Side-chain replacements in an antibody against an ArsR-family regulator

The target was an ArsR-family DNA-binding transcriptional regulator from Micrococcales, possibly a single domain of the full protein.

Target sequence: MIWSQSGKTREIDLQVRTLAHPGRSELRLDAVLSALSDPVRRQIVSQLADVPGEQACSAFQLPVSKSTSTHHFRVLREAGVIEQHYRGTAILNSLRAADLEAQFPGLLRAVLQAAIKEASATATAARPQAGQLNAEV

The binder was an antibody Fv made of heavy-chain (HC) and light-chain (LC) variable domains.

Starting sequence: VH: QVQLVQSGAEVKKPGSSVKVSCKASGGFSDFVIISWVRQAPGQGLEWMGGIDLLFDKRNYAQKFQGRVTITADESTSTAYMELSSLRSEDTAVYYCARHDYGSRESHWFDIWGQGTMVTVSS VL: DIQMTQSPSTLSASVGDRVTITCRASQSILFSLAWYQQKPGKAPKLLIYKASKLQSGVPSRFSGSGSGTEFTLTISSLQPDDFATYYCQQNLRFPVTFGGGTKVEIK

Computed backbone of the complex, before any changes:
Amino acid sequence: MIWSQSGKTREIDLQVRTLAHPGRSELRLDAVLSALSDPVRRQIVSQLADVPGEQACSAFQLPVSKSTSTHHFRVLREAGVIEQHYRGTAILNSLRAADLEAQFPGLLRAVLQAAIKEASATATAARPQAGQLNAEV
Amino acid sequence: QVQLVQSGAEVKKPGSSVKVSCKASGGFSDFVIISWVRQAPGQGLEWMGGIDLLFDKRNYAQKFQGRVTITADESTSTAYMELSSLRSEDTAVYYCARHDYGSRESHWFDIWGQGTMVTVSS
Amino acid sequence: DIQMTQSPSTLSASVGDRVTITCRASQSILFSLAWYQQKPGKAPKLLIYKASKLQSGVPSRFSGSGSGTEFTLTISSLQPDDFATYYCQQNLRFPVTFGGGTKVEIK
Repeated sequence: MIWSQSGKTREIDLQVRTLAHPGRSELRLDAVLSALSDPVRRQIVSQLADVPGEQACSAFQLPVSKSTSTHHFRVLREAGVIEQHYRGTAILNSLRAADLEAQFPGLLRAVLQAAIKEASATATAARPQAGQLNAEV
Repeated sequence: QVQLVQSGAEVKKPGSSVKVSCKASGGFSDFVIISWVRQAPGQGLEWMGGIDLLFDKRNYAQKFQGRVTITADESTSTAYMELSSLRSEDTAVYYCARHDYGSRESHWFDIWGQGTMVTVSS
Repeated sequence: DIQMTQSPSTLSASVGDRVTITCRASQSILFSLAWYQQKPGKAPKLLIYKASKLQSGVPSRFSGSGSGTEFTLTISSLQPDDFATYYCQQNLRFPVTFGGGTKVEIK
């Protein structure tokens, strides 16, 4: 199969890009809990919950590399916690709160409330304790 | 089918407070933000703040921070906006509006209350 | 805060005219823009969401376009019911902000 590079992109690059998502009835509790077990992914979800409209991936300041951020968004999408779609070159993200609430009532709210409380307490307490832990190896 | 019904017009003196109510006739969705938007006579729309009922989170425009308090009572499906230390420039129509983010068919401020006129005069 | 600037502030037109209203954001809001119609003494009514999506029950003569910082509301053939004030609104970030409005008047 031979095709020319002159004056155009490859034809496979012209196809519509879509992202796979589980349907509401396909949501699995173990997948959702696994997706929410990571503090970076909870940070993503918390930010989406504050303004439950769409946000580009670039709107997140995450404490990981861009390749790791891409992985985290994919894990959330494949679990059905977030919805992603292309708009131009950007990927826009939104929270699937209604689907999660329909299948797992109260779960998302409880996880986010617990995460906010834990992050506050852990951030305050961990700084004076981290050096002491290393001294006891 | 869902309607937001607001409390009636109020006349207030400078330095006092006003509390406007907004009742959802079909009840609140679990996945809703209720916002308050005001409009002074002959002027444009100005967002004051909102409450996310699912997360119990409030956001206020900086201009109103410290003077506005937004609350909700889920048992009566009613949101409230209280504005304190009233001045003559607070004379406006006050609207509540909703965003139901749990529905793909609902979008930012697809439903508004009828408005509440608040007049601040000596 | 994201500032929204509408132009023109006032527009005179006749029934049947094509009307175009412009909205500019002070920084990119991607597609997070809504358009509202307001008649005197009434609450605003949502027309367009996500920059270009037509709200249910809104006539097809209304359309929206644009992304990033530049947006346009178009009425393809102005009707008597369309004489009103139109507002754009960004909802990407808090605080939510509106444009200054465009009053469409009968010529």

The site comprised a loop from V51 to A56, strand residues R87, L92 and L95, and helical surfaces around A49, D50 and A97 to L112. Numbering runs sequentially along each chain and follows no antibody scheme. Binder residues carry HC or LC, and unprefixed residues belong to the target. All structures and changes in binding were computed, not measured. Each trial was built on and compared with the template, meaning the best design up to that point.

Trial 1 introduced LC R93Y in CDR-L3, and the predicted verdict was strongly destabilizing for binding. The arginine had only grazed A59, yet the tyrosine variant could not be placed reliably on the target. So faint a contact did not explain the loss, and the starting design remained the template.

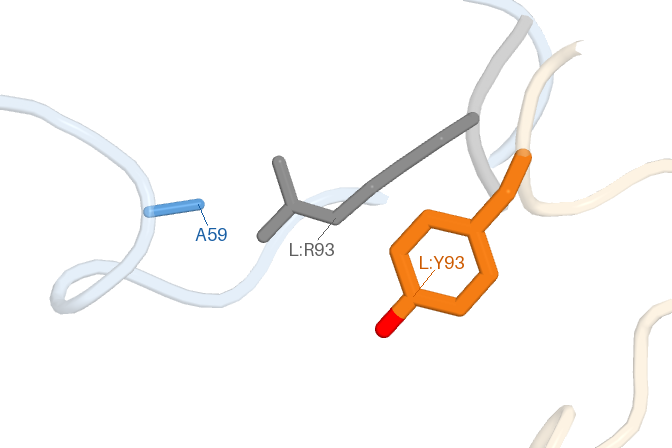
LC R93Y is shown near target A59, with the old side chain gray, the new one orange and target residues blue. Each close-up shows one of several predicted models, with close polar atoms joined by dashes; a bond that most other predictions lack is treated as absent in the text.

Trial 2 made HC L53V in CDR-H2, after which the modelled interface was plausibly less stable. Leucine had brushed R109, whereas the shorter valine made no lasting contact. The extra reach may have helped, or the branching of valine near the backbone may have disturbed the loop. Leucine was kept.

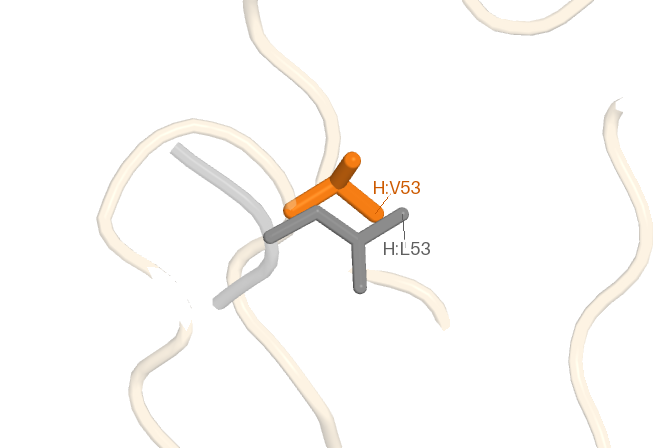
HC L53V is shown with no target residue near enough to be drawn.

Trial 3 combined HC F31Y in CDR-H1 with LC F94W in CDR-L3, and the binder was expected to bind more tightly. HC Y31 lay against A97, A98 and E101, as phenylalanine had. The larger ring of LC W94 covered V51 and P52 instead of D50 and V51, and HC H99 gained a hydrogen bond to the P52 backbone. Valine and proline offer an indole a good nonpolar surface, but neither replacement could be credited alone. Both entered the template.

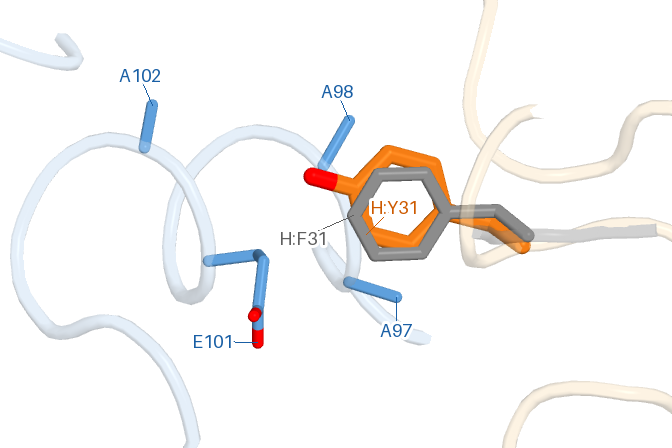
HC F31Y is shown with target A97, A98, E101 and A102.

Trial 4 paired HC R104N in CDR-H3 with LC S52Q in CDR-L2, and the predicted verdict was destabilizing. HC R104 had formed salt bridges with E83 and D99, despite sitting near the positive R96, and LC S52 had hydrogen-bonded to R87. Neither new amide held on to the target. LC N91 gained a backbone hydrogen bond with G53, while HC H99 lost its bond to P52. The missing polar contacts probably outweighed the gain, and the pair was dropped.

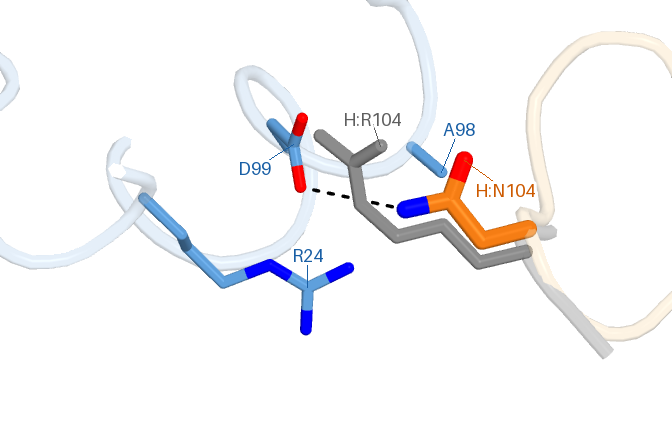
HC R104N is shown with target R24, A98 and D99, the old binder laid onto the new pose.

Trial 5 made LC V96F in CDR-L3, leaving an interface that was plausibly far less stable. Valine had rested against P52, and with phenylalanine no dependable binding arrangement emerged. The space beside the proline was probably too tight for a ring, so valine stayed.

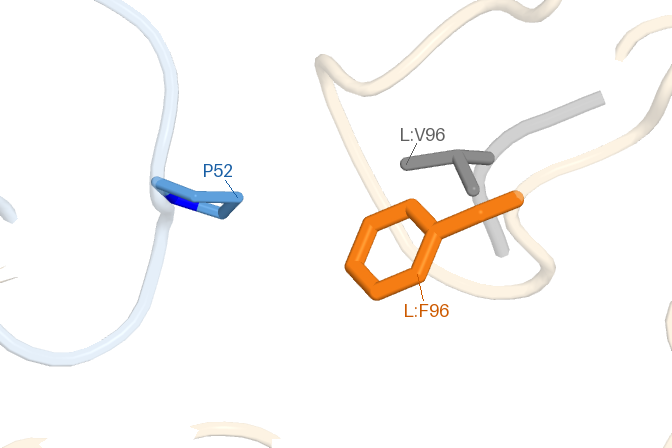
LC V96F is shown with target P52.

Trial 6 introduced LC S52W, and the binder was expected to bind much less tightly. Tryptophan leaned on R87 but gave up the serine's hydrogen bond to it. The bonds from HC H99 to P52 and from LC L92 to Q55 also disappeared, although LC N91 gained a backbone bond with G53. Together with the glutamine variant, this suggested that a small hydrogen-bonding side chain suited the position. Serine was retained.

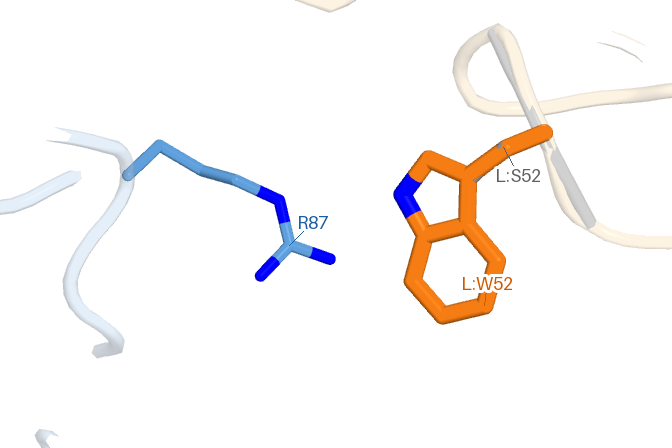
LC S52W is shown with target R87, the old binder laid onto the new pose.

Trial 7 made HC F55K in CDR-H2, with a predicted verdict of strongly destabilizing. Phenylalanine had nestled against A49 and L112, and the lysine variant yielded no trustworthy model of the complex. A flexible, charged side chain was probably a poor substitute for a ring on this hydrophobic patch. The template did not change.

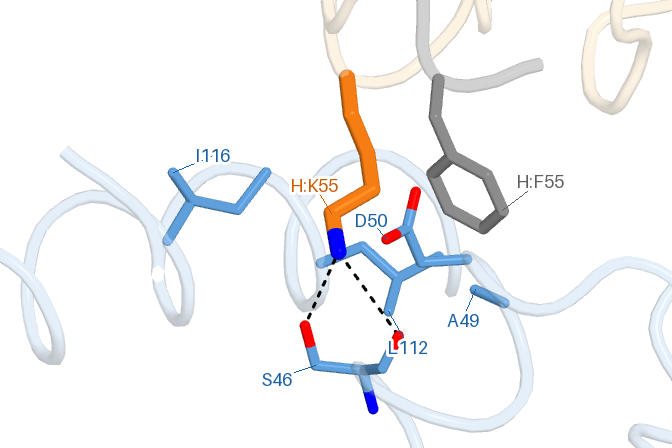
HC F55K is shown with target S46, A49, D50, L112 and I116.

Trial 8 introduced LC W94N, after which the interface was plausibly much less stable. Tryptophan had covered V51 and P52, whereas the asparagine variant found no convincing position on the target. Phenylalanine had also supported a complex here, so the likely requirement was a broad nonpolar face, which a small amide lacks. Tryptophan stayed.

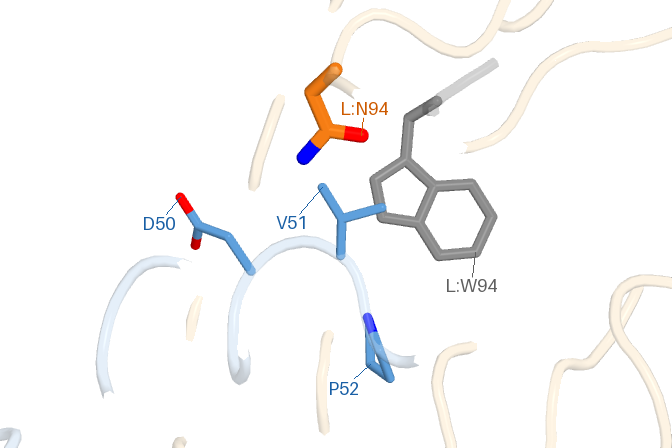
LC W94N is shown with target D50, V51 and P52.

Trial 9 combined HC F55G with LC L92G in CDR-L3, and the binder was expected to bind far less tightly. The template had used HC F55 against A49 and L112 and the LC L92 backbone to bond with Q55, but the variant could not be placed with confidence. Glycine removes packing surface and loosens loops. Losing the ring may have been enough, given the lysine result, though the effects could not be separated. Neither replacement was kept.

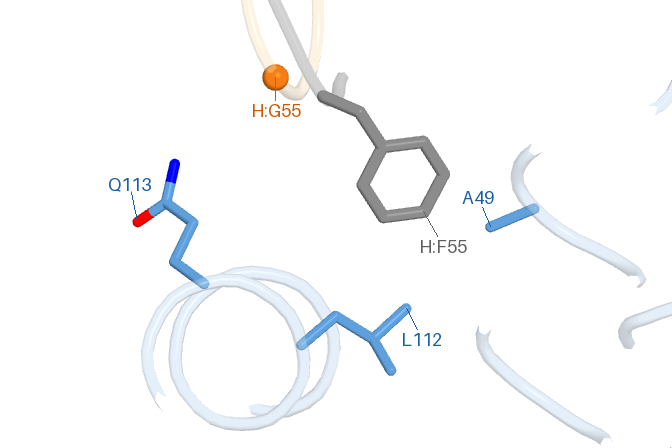
HC F55G is shown with target A49, L112 and Q113, the variant laid onto the earlier design's pose.

Trial 10 paired LC N91W with LC L92S in CDR-L3, and the predicted verdict was roughly neutral. LC N91 had only skimmed P52 and G53, while tryptophan pressed on P52 and made a backbone bond with G53. LC S92, however, lost the backbone bond to Q55 and just brushed V51 to G53. HC H99 and HC W108 also lost their contacts with P52. Gains and losses apparently cancelled, and the template stood.

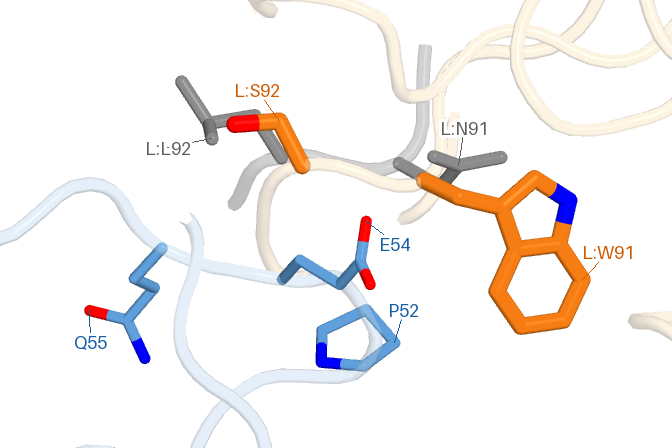
LC L92S and LC N91W are shown with target P52, E54 and Q55.

Trial 11 made LC S32N in CDR-L1, and the modelled interface was plausibly more stable. Serine had hardly reached E54, but the longer asparagine lay against G53 and hydrogen-bonded to the E54 backbone. A neutral amide probably suited this exposed stretch of main chain. Elsewhere, LC L30 settled onto Q55 and A56, HC L54 shifted from R109 to E101, and HC D30 no longer sat near the like-charged E101. Although HC H99 lost its bond to P52, this variant became the template.

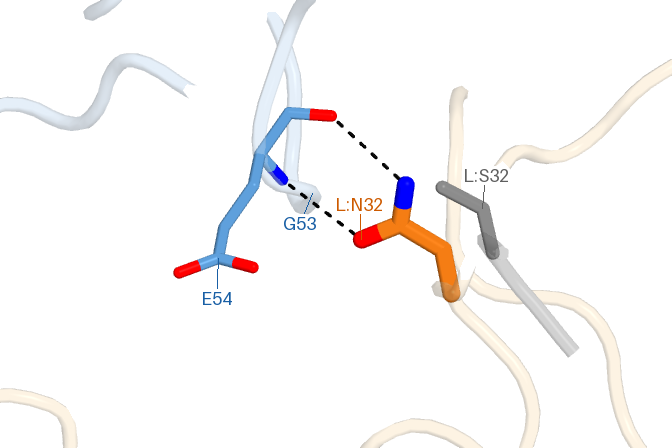
LC S32N is shown with target G53 and E54.

Trial 12 combined HC Y101Q in CDR-H3 with LC N32D, and the binder was expected to bind less tightly. HC Y101 had grazed A97 and A98, while glutamine bonded to the V51 backbone. LC D32 kept the bond to the E54 backbone but brought a negative charge up against that glutamate. The binder shifted, gaining a salt bridge from HC E74 to R109 and losing the LC L30 contacts with Q55 and A56. Repulsion was a plausible cause, though the aspartate was not tested alone. Both replacements were discarded.

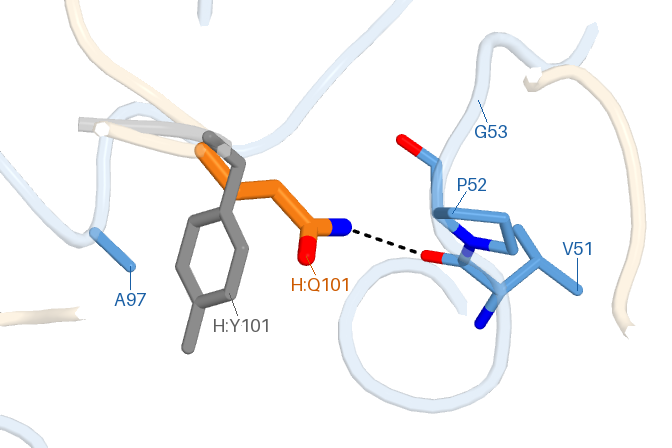
HC Y101Q is shown with target V51, P52, G53 and A97.

Trial 13 introduced LC L92N, with a predicted verdict of stabilizing. Leucine had bonded to G53 and Q55 through its backbone. Asparagine gave up the G53 bond, kept the backbone bond to Q55 and added a side-chain hydrogen bond to that glutamine. Its neighbors also engaged, with LC N91 resting on P52 and LC R93 touching V51 and bonding to Q55. The amide apparently offered a polar reach that leucine and serine lacked, and it joined the template.

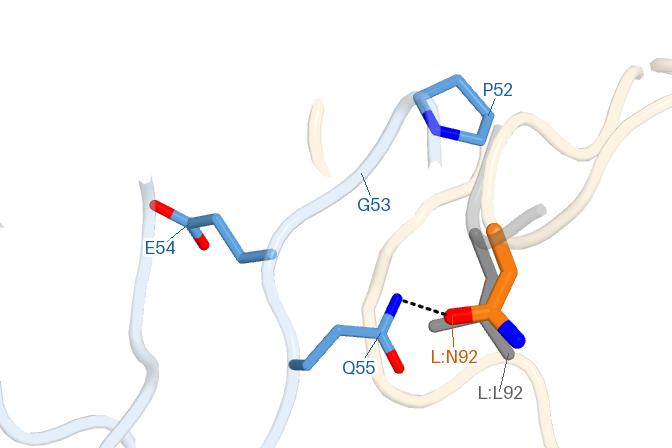
LC L92N is shown with target P52, G53, E54 and Q55.

Trial 14 paired LC F31S in CDR-L1 with LC N91Y, leaving an interface that was plausibly far less stable. LC F31 had spanned target R87 and L92, whereas serine only hydrogen-bonded to R87. LC Y91 kept the contacts of asparagine and added packing on G53. LC K50 lost its backbone bond to R87, HC F55 moved from A97 and R109 to A49, and HC R104 approached the positive R96. Because a large ring at LC 91 had been tolerated in another pairing, losing LC F31 was the likelier cause, though this was not isolated. The pair was not kept.

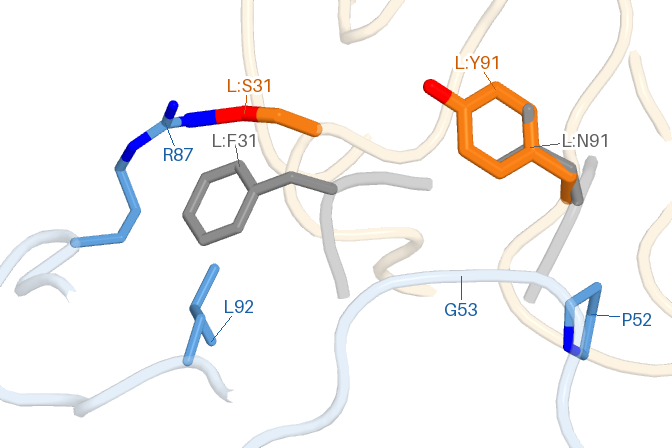
LC N91Y and LC F31S are shown with target P52, G53, R87 and L92.

The best design overall came from trial 13 and carried HC F31Y, LC S32N, LC L92N and LC F94W. Its interface was modelled with confidence, and it was predicted to bind far better than the starting design.

Final sequence: VH: QVQLVQSGAEVKKPGSSVKVSCKASGGFSDYVIISWVRQAPGQGLEWMGGIDLLFDKRNYAQKFQGRVTITADESTSTAYMELSSLRSEDTAVYYCARHDYGSRESHWFDIWGQGTMVTVSS VL: DIQMTQSPSTLSASVGDRVTITCRASQSILFNLAWYQQKPGKAPKLLIYKASKLQSGVPSRFSGSGSGTEFTLTISSLQPDDFATYYCQQNNRWPVTFGGGTKVEIK

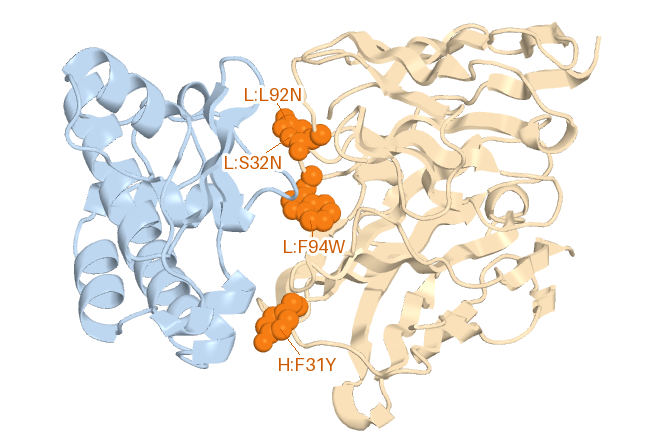
The whole final complex is shown with the target pale blue, the binder pale orange and side chains that differ from the start as orange spheres.

For this target, the predictions favored aromatic rings on the nonpolar surfaces: HC F55 on the patch around L112, LC W94 over V51 and P52, and probably LC F31 across R87 and L92. Along G53 to Q55 they favored neutral amides at LC 32 and LC 92, supported by LC R93. Salt bridges from HC K57 to D50 and from LC K50 to E54 were present in both the starting and final models, though never tested directly. The predictions argued against bulk at LC S52 or LC V96, a shorter side chain at HC L53, tyrosine at LC 93, small or charged substitutes for those aromatic rings and, less certainly, a negative charge beside E54.